Mutating an antibody Fv against an HSR domain-containing protein

The target was an HSR domain-containing protein, possibly a single domain of it: MNVHEEIERLKYQMKLMRTIISKDEFPFYLFLLDHDFTEQQTRALHDVLYILNHRMKGTAAARDEHSISFYNAKVADIKLRNSLFSSPNHPLFSDAPPSYREFAAYASAVVPQDVNPDYLLMALNNQGVYPELCQLLLSQK

The starting antibody Fv, numbered sequentially along each chain, was: VH: QVQLVQSGAEVKKPGASVKVSCKAFGYTFTSYYIHWVRQAPGQGLEWVGWIDPGKGETNYAQKFQGRVTMTRDTSISTAYMELSRLRSDDTAVYYCARSETFLIAFDIWGQGTMVTVSS VL: DIQMTQSPSSVSASVGDRVTIACRASESIFNALNWYQQRPGKAPQLLIYAARLLNSGVPSRFSGSGSGTDFTLTINSLQPEDFATYYCQQGEKGPATFGGGTKLEIK

Folding the sequences together gives this model.
């Protein structure tokens, strides 16, 4: 079986899998499929969401040595993996509360070009991925 | 309604100083940067500097270092730009504009203040 | 400082036309590129932020594209109110810098 035939078979199998996925339970995963996210784009999106969620919690976040060290390691890893955020004082890593326009700007830089930030936040919220953050950001628009 | 309202037009002689005010309405003044941008007649836009109204921190374009001072009065939600040792080439409309602290895009502009420097 | 080169410096067009304006940064600004419209005698108004995100209230006939160093503003089906001067501005690194402007005139 040649590479073209293997790709067509995989496309058919993906179409079958998509038809059995519940839209009510997995709206975010279906959103990723509908917009052809790559693994790298999905990871970059989760990195942005993780940092913004940490900023939203602010002083309510755990402040012990272990929690701080874990966060700093995550920041270093994100900067290493993505040149967009690698500058020493990039605003993503500030202590300020997150904002909708900030999220929209960062997300639009790392996700597929056809993605609407509002629908992305709705899909995340409906699947319970950072729901408090998504609700906060949607309330600001 | 979110808006920035500036003081009126000024006519000055070379060597004088001018102080332009920018009053904010309809939003939390200390949560956004205030930028100053000028436009000489028939020319493009030139950034002068910004102030963080919350902390009072400022940053000025190199061209204006030593001649410009930006201040604010948080009790009346007003930012100020003072330009000293005026020259004829300082004749311009001076705008204030706000940005978020983490996204430098100017979403609200004042109406502009014409400053004319002539002998 | 990051230089912003905007082209063309002027365009003549008719109502209903499609117009494209280019902006180039001297170094990568990722998606930190904003577009403004300035009507004669008025303050600039934000049209697009982060290269392609429409500011609130901006008609969908305006669109932006690009990343890195090369950016484009497109106006589909020009309306009479669109005849103005357009500026790009980078927001990645201080000092904020503007393109030289593109004057859009009625033919």

All structures were computed, and each change in binding is a model's prediction for that variant's interface, not a measurement.

1. Heavy-chain Leu103, in CDR-H3, rested against target Arg101 and was mutated to Phe. The variant's predicted engagement with the target faded, so the starting design remained the current lead. The model could not place the variant reliably, leaving no new contacts to inspect. A rigid aromatic ring may have fitted less easily than the smaller leucine.

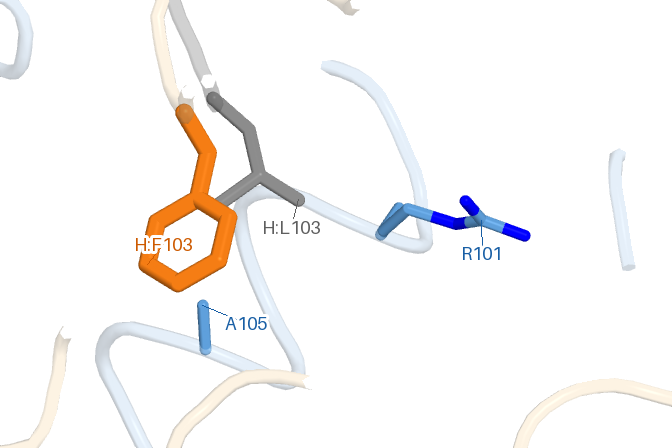
Heavy-chain Leu103 to Phe beside target Arg101 and Ala105, with the old side chain in gray, the new one in orange and target residues in blue. Dashes in these pictures mark polar contacts in a single prediction; the discussion ignores those that don't recur across predictions.

2. Light-chain Asn31 to Ile changed a CDR-L1 residue that hydrogen-bonded to the target's Ser108 and Ala105 backbone and touched Ala109. The predicted call was worse. No dependable structure emerged, but isoleucine's side chain cannot form hydrogen bonds, so it probably gave up these links to the target helix.

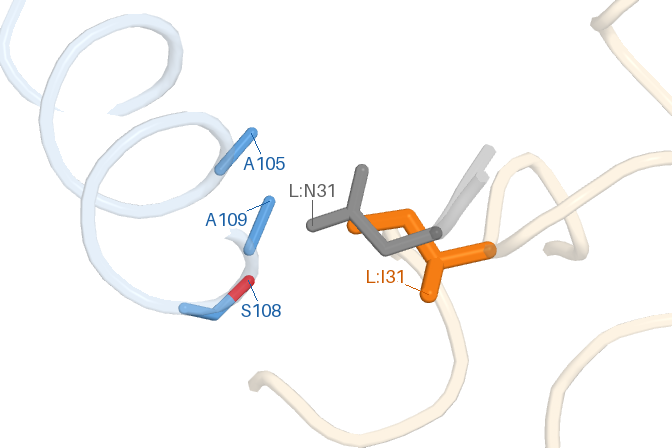
Light-chain Asn31 to Ile, with target Ala105, Ser108 and Ala109.

3. Light-chain Leu53, in CDR-L2, lay against target Ala104, Ser108 and Pro117. Leu53 to Val was tried, and binding dropped, per the model. The bound arrangement was uncertain. Valine is also hydrophobic but is shorter, and it may have failed to reach across this patch.

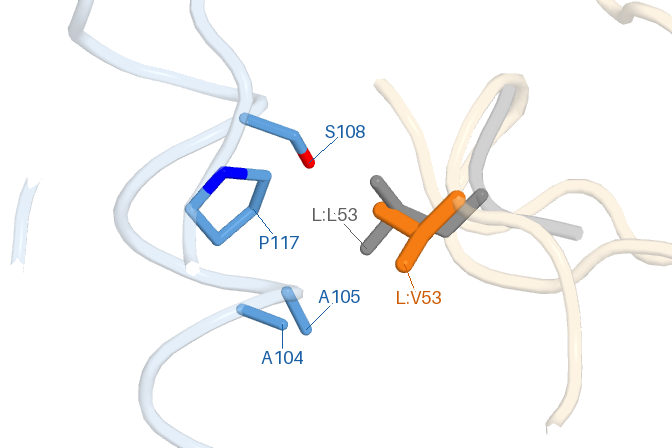
Light-chain Leu53 to Val, with target Ala104, Ala105, Ser108 and Pro117.

4. This trial combined heavy-chain Leu103 to Trp with light-chain Asn31 to Phe. The leucine had touched target Arg101, and the asparagine had hydrogen-bonded to target Ala105 and Ser108. Where both mutations were made, predicted affinity slipped. The model gave no trustworthy complex. Added bulk and lost hydrogen bonds were both plausible causes, but the trial could not apportion the loss between the mutations.

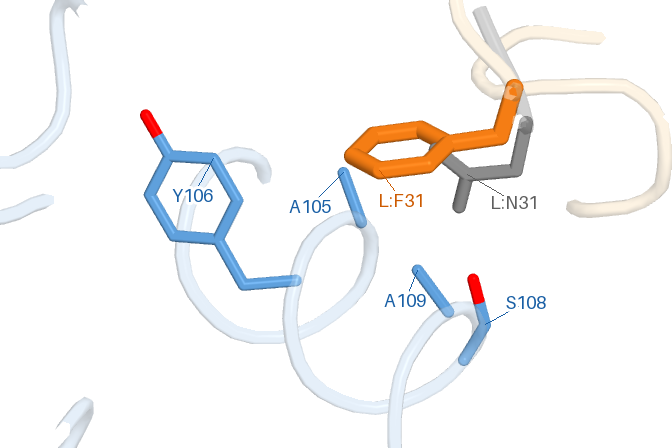
Light-chain Asn31 to Phe, with target Ala105, Tyr106, Ser108 and Ala109.

5. Heavy-chain Phe102 to Gln was paired with light-chain Asn55 to Glu. The CDR-H3 phenylalanine had packed against target Pro91, Ser94, Ala96 and Glu102, while the CDR-L2 asparagine had hydrogen-bonded to target Arg101. For predicted binding, the pair was beneficial, and the variant became the current lead. Light-chain Glu55 formed a salt bridge with target Arg101, whereas heavy-chain Gln102 only grazed target Asn89 and Pro91. Elsewhere, heavy-chain Lys55 gained a salt bridge to target Asp95, heavy-chain Thr101 settled against target Pro91 and Glu102, and light-chain Arg52 lost its packing with target Ser108. Pairing the arginine with an acid may have helped, as may a reseating of CDR-H3, but neither mutation was tested alone.

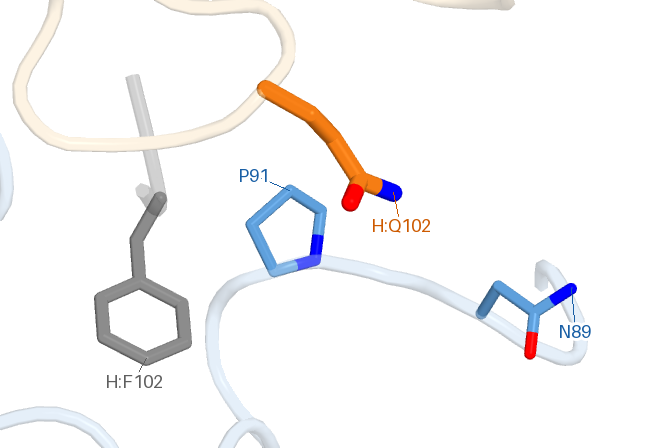
Heavy-chain Phe102 to Gln near target Asn89 and Pro91, with the old binder laid onto the new pose.

6. Light-chain Ala50, in CDR-L2, sat against target Ala105 and was mutated to Tyr. Binding was expected to be far weaker than the current lead's. The variant had no well-defined position on the target. Two alanines in contact imply a close approach, which probably left no room for a ring.

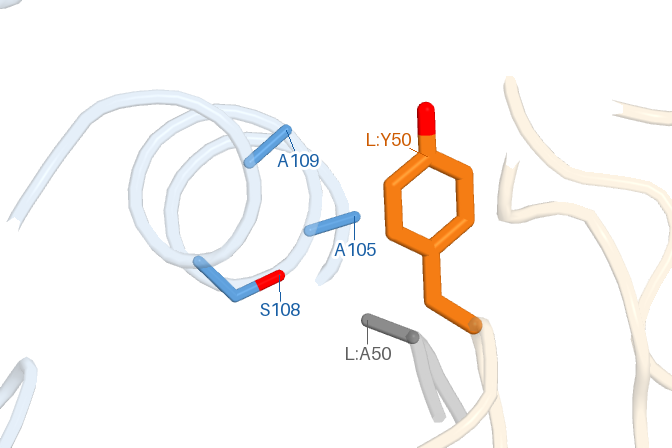
Light-chain Ala50 to Tyr, with target Ala105, Ser108 and Ala109.

7. Heavy-chain Ser99 to Pro and heavy-chain Gln102 to Tyr were made together in CDR-H3. The serine had no consistent target contact, and the glutamine lightly touched target Asn89 and Pro91. The variant's predicted engagement faded sharply, and its contacts could not be established. Proline may have distorted the loop, or tyrosine may have been too bulky, but the two effects could not be separated.

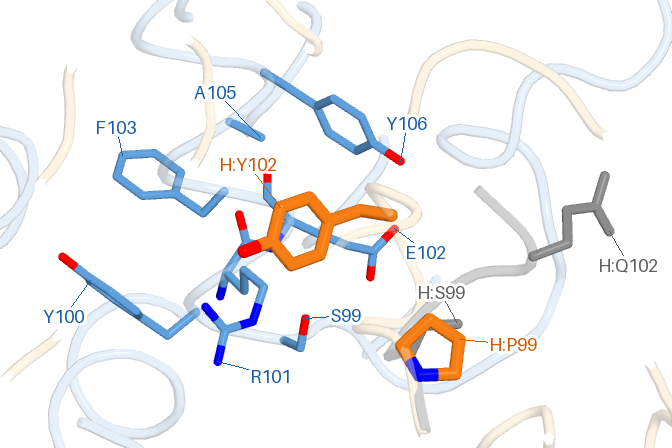
Heavy-chain Ser99 to Pro and Gln102 to Tyr, laid onto the earlier design's pose, with target residues including Arg101, Glu102, Ala105 and Tyr106.

8. Light-chain Tyr49 to Trp altered a framework residue that leaned on target Arg101 and Ala104. The predicted call was better, and the mutation joined the current lead. Tryptophan kept those contacts and also reached target Tyr100 and Ala105, suggesting that its larger ring covered the helix more fully. Heavy-chain Glu100 gained a hydrogen bond to target Ser99 but lost its salt bridge to target Arg101. The bridge from heavy-chain Lys55 to target Asp95 also disappeared, as did the contact between heavy-chain Thr101 and target Pro91. A variant could therefore rank higher while giving up salt bridges.

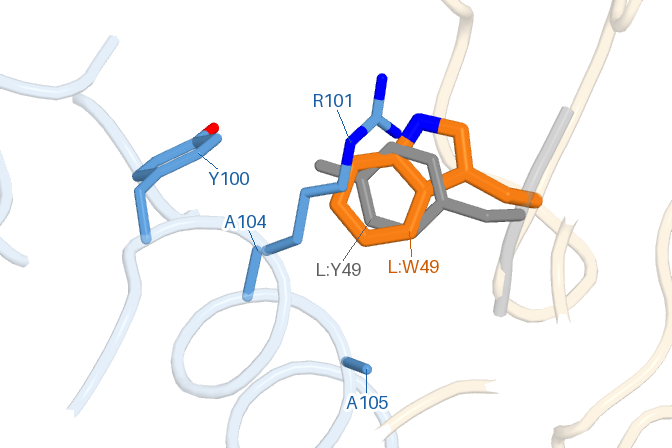
Light-chain Tyr49 to Trp, with target Tyr100, Arg101, Ala104 and Ala105.

9. Heavy-chain Glu100, in CDR-H3, hydrogen-bonded to target Ser99 and lay against target Arg101. Glu100 to Asp was tried, and binding rose, per the model, so this mutation was also carried forward. Aspartate kept the same contacts, and heavy-chain Gln102 gained a hydrogen bond to target Ser94. Shortening the side chain while preserving its charge may have let the loop sit more snugly.

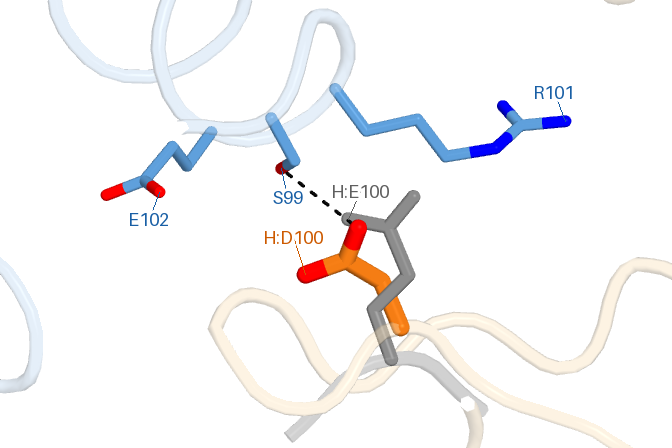
Heavy-chain Glu100 to Asp, with target Ser99, Arg101 and Glu102.

10. Heavy-chain Gln102 now hydrogen-bonded to the target's Ser94 and Pro91 backbone, and packed against its Pro91 and Glu102. Where Gln102 to Trp was made, predicted affinity fell steeply. Tryptophan touched target Pro91, Arg101, Glu102 and Ala105 but made neither hydrogen bond. Although light-chain Trp49 picked up contact with target Ala105, heavy-chain Asp100 lost its bond to target Ser99, and heavy-chain Leu103 and Asp107 lost their packing with target Ala105 and Arg101, respectively. The large ring seemed to win its own contacts at the expense of the surrounding loop.

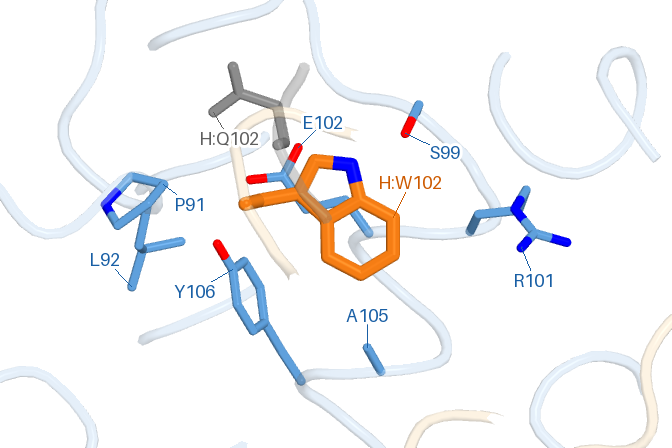
Heavy-chain Gln102 to Trp, with target residues including Pro91, Arg101, Glu102 and Ala105.

11. Light-chain Ala50 to Met lengthened the side chain facing target Ala105. For modelled binding, the mutation was very harmful. No reliable pose was found. Flexible methionine fared poorly just as tyrosine had, which pointed to size as the likely problem.

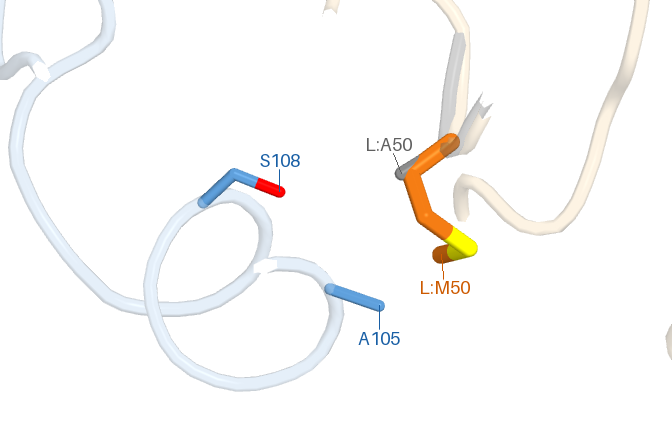
Light-chain Ala50 to Met, laid onto the earlier design's pose, with target Ala105 and Ser108.

12. Light-chain Trp49 to Tyr restored the starting residue at a position that now touched target Tyr100, Arg101 and Ala104. Binding was expected to be much weaker than the current lead's. Tyrosine retained only the Arg101 contact, supporting the idea that tryptophan's broader coverage mattered.

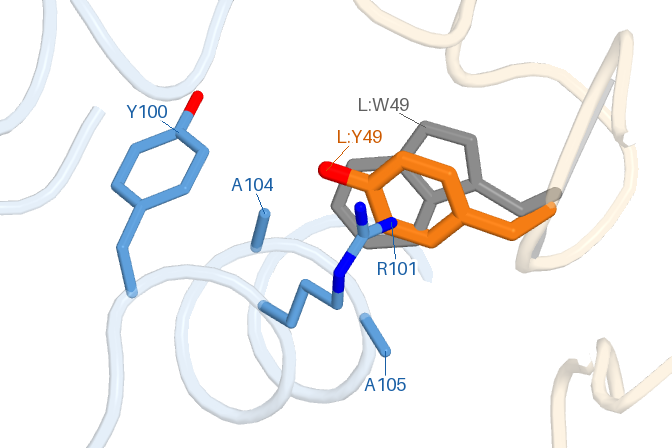
Light-chain Trp49 to Tyr, with target Tyr100, Arg101, Ala104 and Ala105.

13. Heavy-chain Leu103 to Tyr was combined with light-chain Ala50 to Trp. In the current lead, both original residues pressed against target Ala105. The variant's predicted engagement weakened greatly, and the model could not settle on a bound structure. Crowding around that alanine would fit the earlier single mutations at both positions, though neither change could be blamed alone.

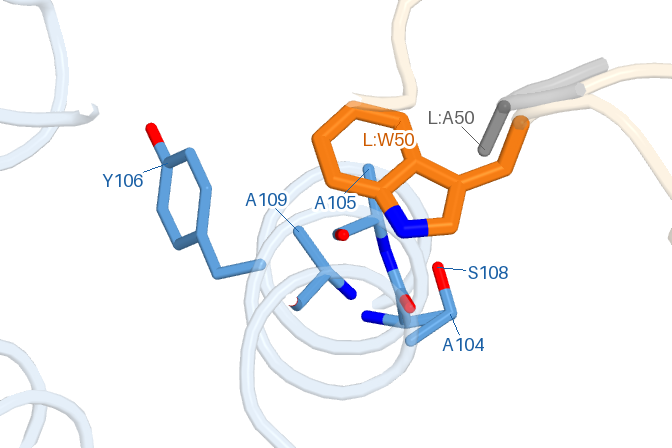
Light-chain Ala50 to Trp, laid onto the earlier design's pose, with target residues including Ala104, Ala105 and Ser108.

14. Light-chain Asn31 to Asp replaced the amide that hydrogen-bonded to the target's Ser108 and Ala105 backbone. The predicted call was far worse. The geometry was too uncertain to read, but chemistry suggested a reason. Aspartate has almost the same shape as asparagine, yet it cannot ordinarily donate a hydrogen bond to a backbone carbonyl, and its charge is costly to bury.

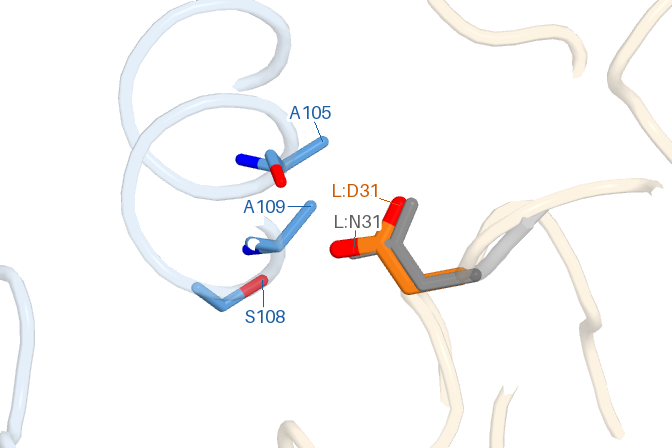
Light-chain Asn31 to Asp, laid onto the earlier design's pose, with target Ala105, Ser108 and Ala109.

15. Light-chain Leu53 still covered target Ala104, Ser108 and Pro117. Leu53 to Tyr was tried, and binding dropped sharply, per the model. Tyrosine kept those contacts and even added a hydrogen bond to the target's Ala104 backbone, so the local contacts did not explain the loss. Farther away, heavy-chain Leu103 shifted from target Ala105 to Arg101, and heavy-chain Gln102 and Asp107 lost their packing with target Pro91 and Arg101, respectively. The larger side chain may have nudged the Fv into a poorer fit.

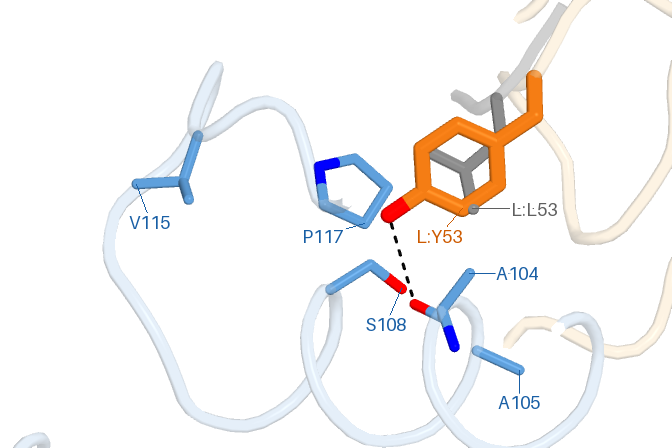
Light-chain Leu53 to Tyr, with target Ala104, Ala105, Ser108, Val115 and Pro117.

16. Light-chain Asn31, the hydrogen-bonding partner of target Ala105 and Ser108, was mutated to Met. Where this mutation was made, computed affinity slipped a long way. Methionine only brushed target Ser108 and Ala109, and the hydrogen bonds were gone. Heavy-chain Gln102 traded its packing with target Pro91 and its bond to Ser94 for contact with target Ser99, while heavy-chain Leu103 moved from target Ala105 to Arg101. A new hydrogen bond from heavy-chain Tyr32 to the target's Gln140 backbone apparently did not compensate. Losing the amide probably loosened an anchor for the wider interface.

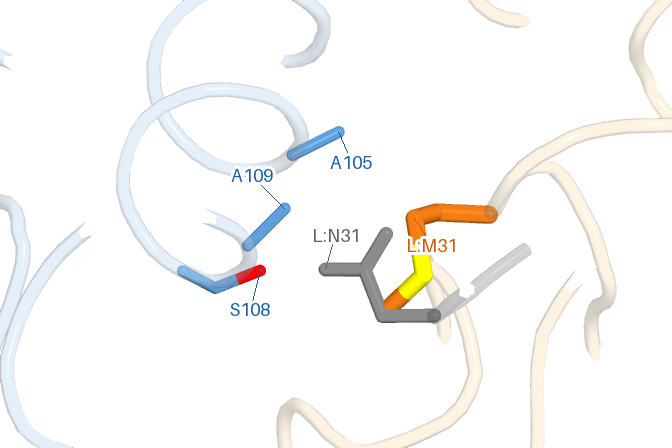
Light-chain Asn31 to Met, with target Ala105, Ser108 and Ala109.

17. Light-chain Phe30 to Tyr was paired with light-chain Trp49 to Tyr. The CDR-L1 phenylalanine had rested on target Ser83 and Leu84, and the tryptophan on target Tyr100, Arg101 and Ala104. For predicted binding, the pair was very harmful. Light-chain Tyr30 kept only target Leu84, light-chain Tyr49 kept only target Arg101, and heavy-chain Gln102 lost its bond to target Ser94. Because Trp49 to Tyr had produced a large predicted loss by itself, the effect of Phe30 to Tyr remained unclear.

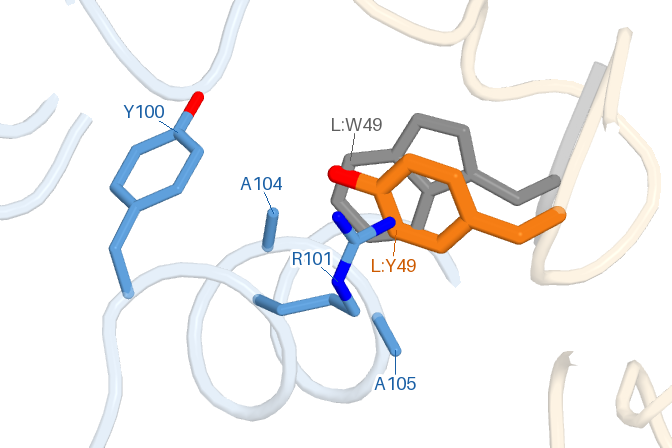
Light-chain Trp49 to Tyr in the paired variant, with target Tyr100, Arg101, Ala104 and Ala105.

The best design overall was the lead from trial 9: VH: QVQLVQSGAEVKKPGASVKVSCKAFGYTFTSYYIHWVRQAPGQGLEWVGWIDPGKGETNYAQKFQGRVTMTRDTSISTAYMELSRLRSDDTAVYYCARSDTQLIAFDIWGQGTMVTVSS VL: DIQMTQSPSSVSASVGDRVTIACRASESIFNALNWYQQRPGKAPQLLIWAARLLESGVPSRFSGSGSGTDFTLTINSLQPEDFATYYCQQGEKGPATFGGGTKLEIK

It carried heavy-chain Glu100 to Asp and Phe102 to Gln, together with light-chain Tyr49 to Trp and Asn55 to Glu. Its predicted binding was far better than the starting design's, and its interface was modelled with confidence.

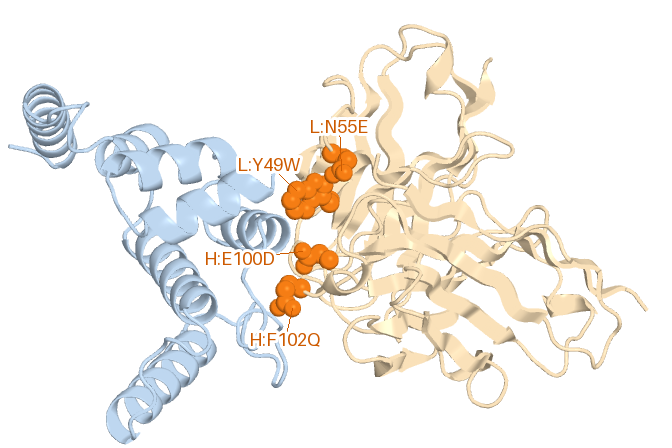
The whole final complex, with the target in pale blue, the binder in pale orange and the side chains that differ from the start as orange spheres.

Against this target, the predictions favored a close fit to the helical surface from Tyr100 to Ala109. They preferred a broad tryptophan at light-chain 49, a small alanine at light-chain 50 opposite target Ala105, and medium-sized leucines at light-chain 53 and heavy-chain 103. At light-chain 31, asparagine outranked every replacement tried, probably because its neutral amide bonded to both target Ser108 and the helix backbone.

Around target Arg101, the favored design placed acidic side chains. Light-chain Glu55 and heavy-chain Asp107 formed salt bridges with it, while the short heavy-chain Asp100 packed against it and bonded to target Ser99. Along the target's loops, polar heavy-chain Gln102 met Pro91 and Ser94, aromatic light-chain Phe30 covered Ser83 and Leu84, and light-chain Arg52 bonded to Gln113 and the Val115 backbone. The separate contributions of light-chain Phe30, Arg52 and Glu55 and of heavy-chain Asp107 were not tested.

The predictions argued against enlarging light-chain Ala50, shrinking light-chain Trp49, removing the amide of light-chain Asn31, moving to a shorter or bulkier residue at light-chain 53, and introducing large rings at heavy-chain 102 or 103. Extra contacts at a mutated residue were not enough on their own, and were best judged alongside what the rest of the interface gained or lost.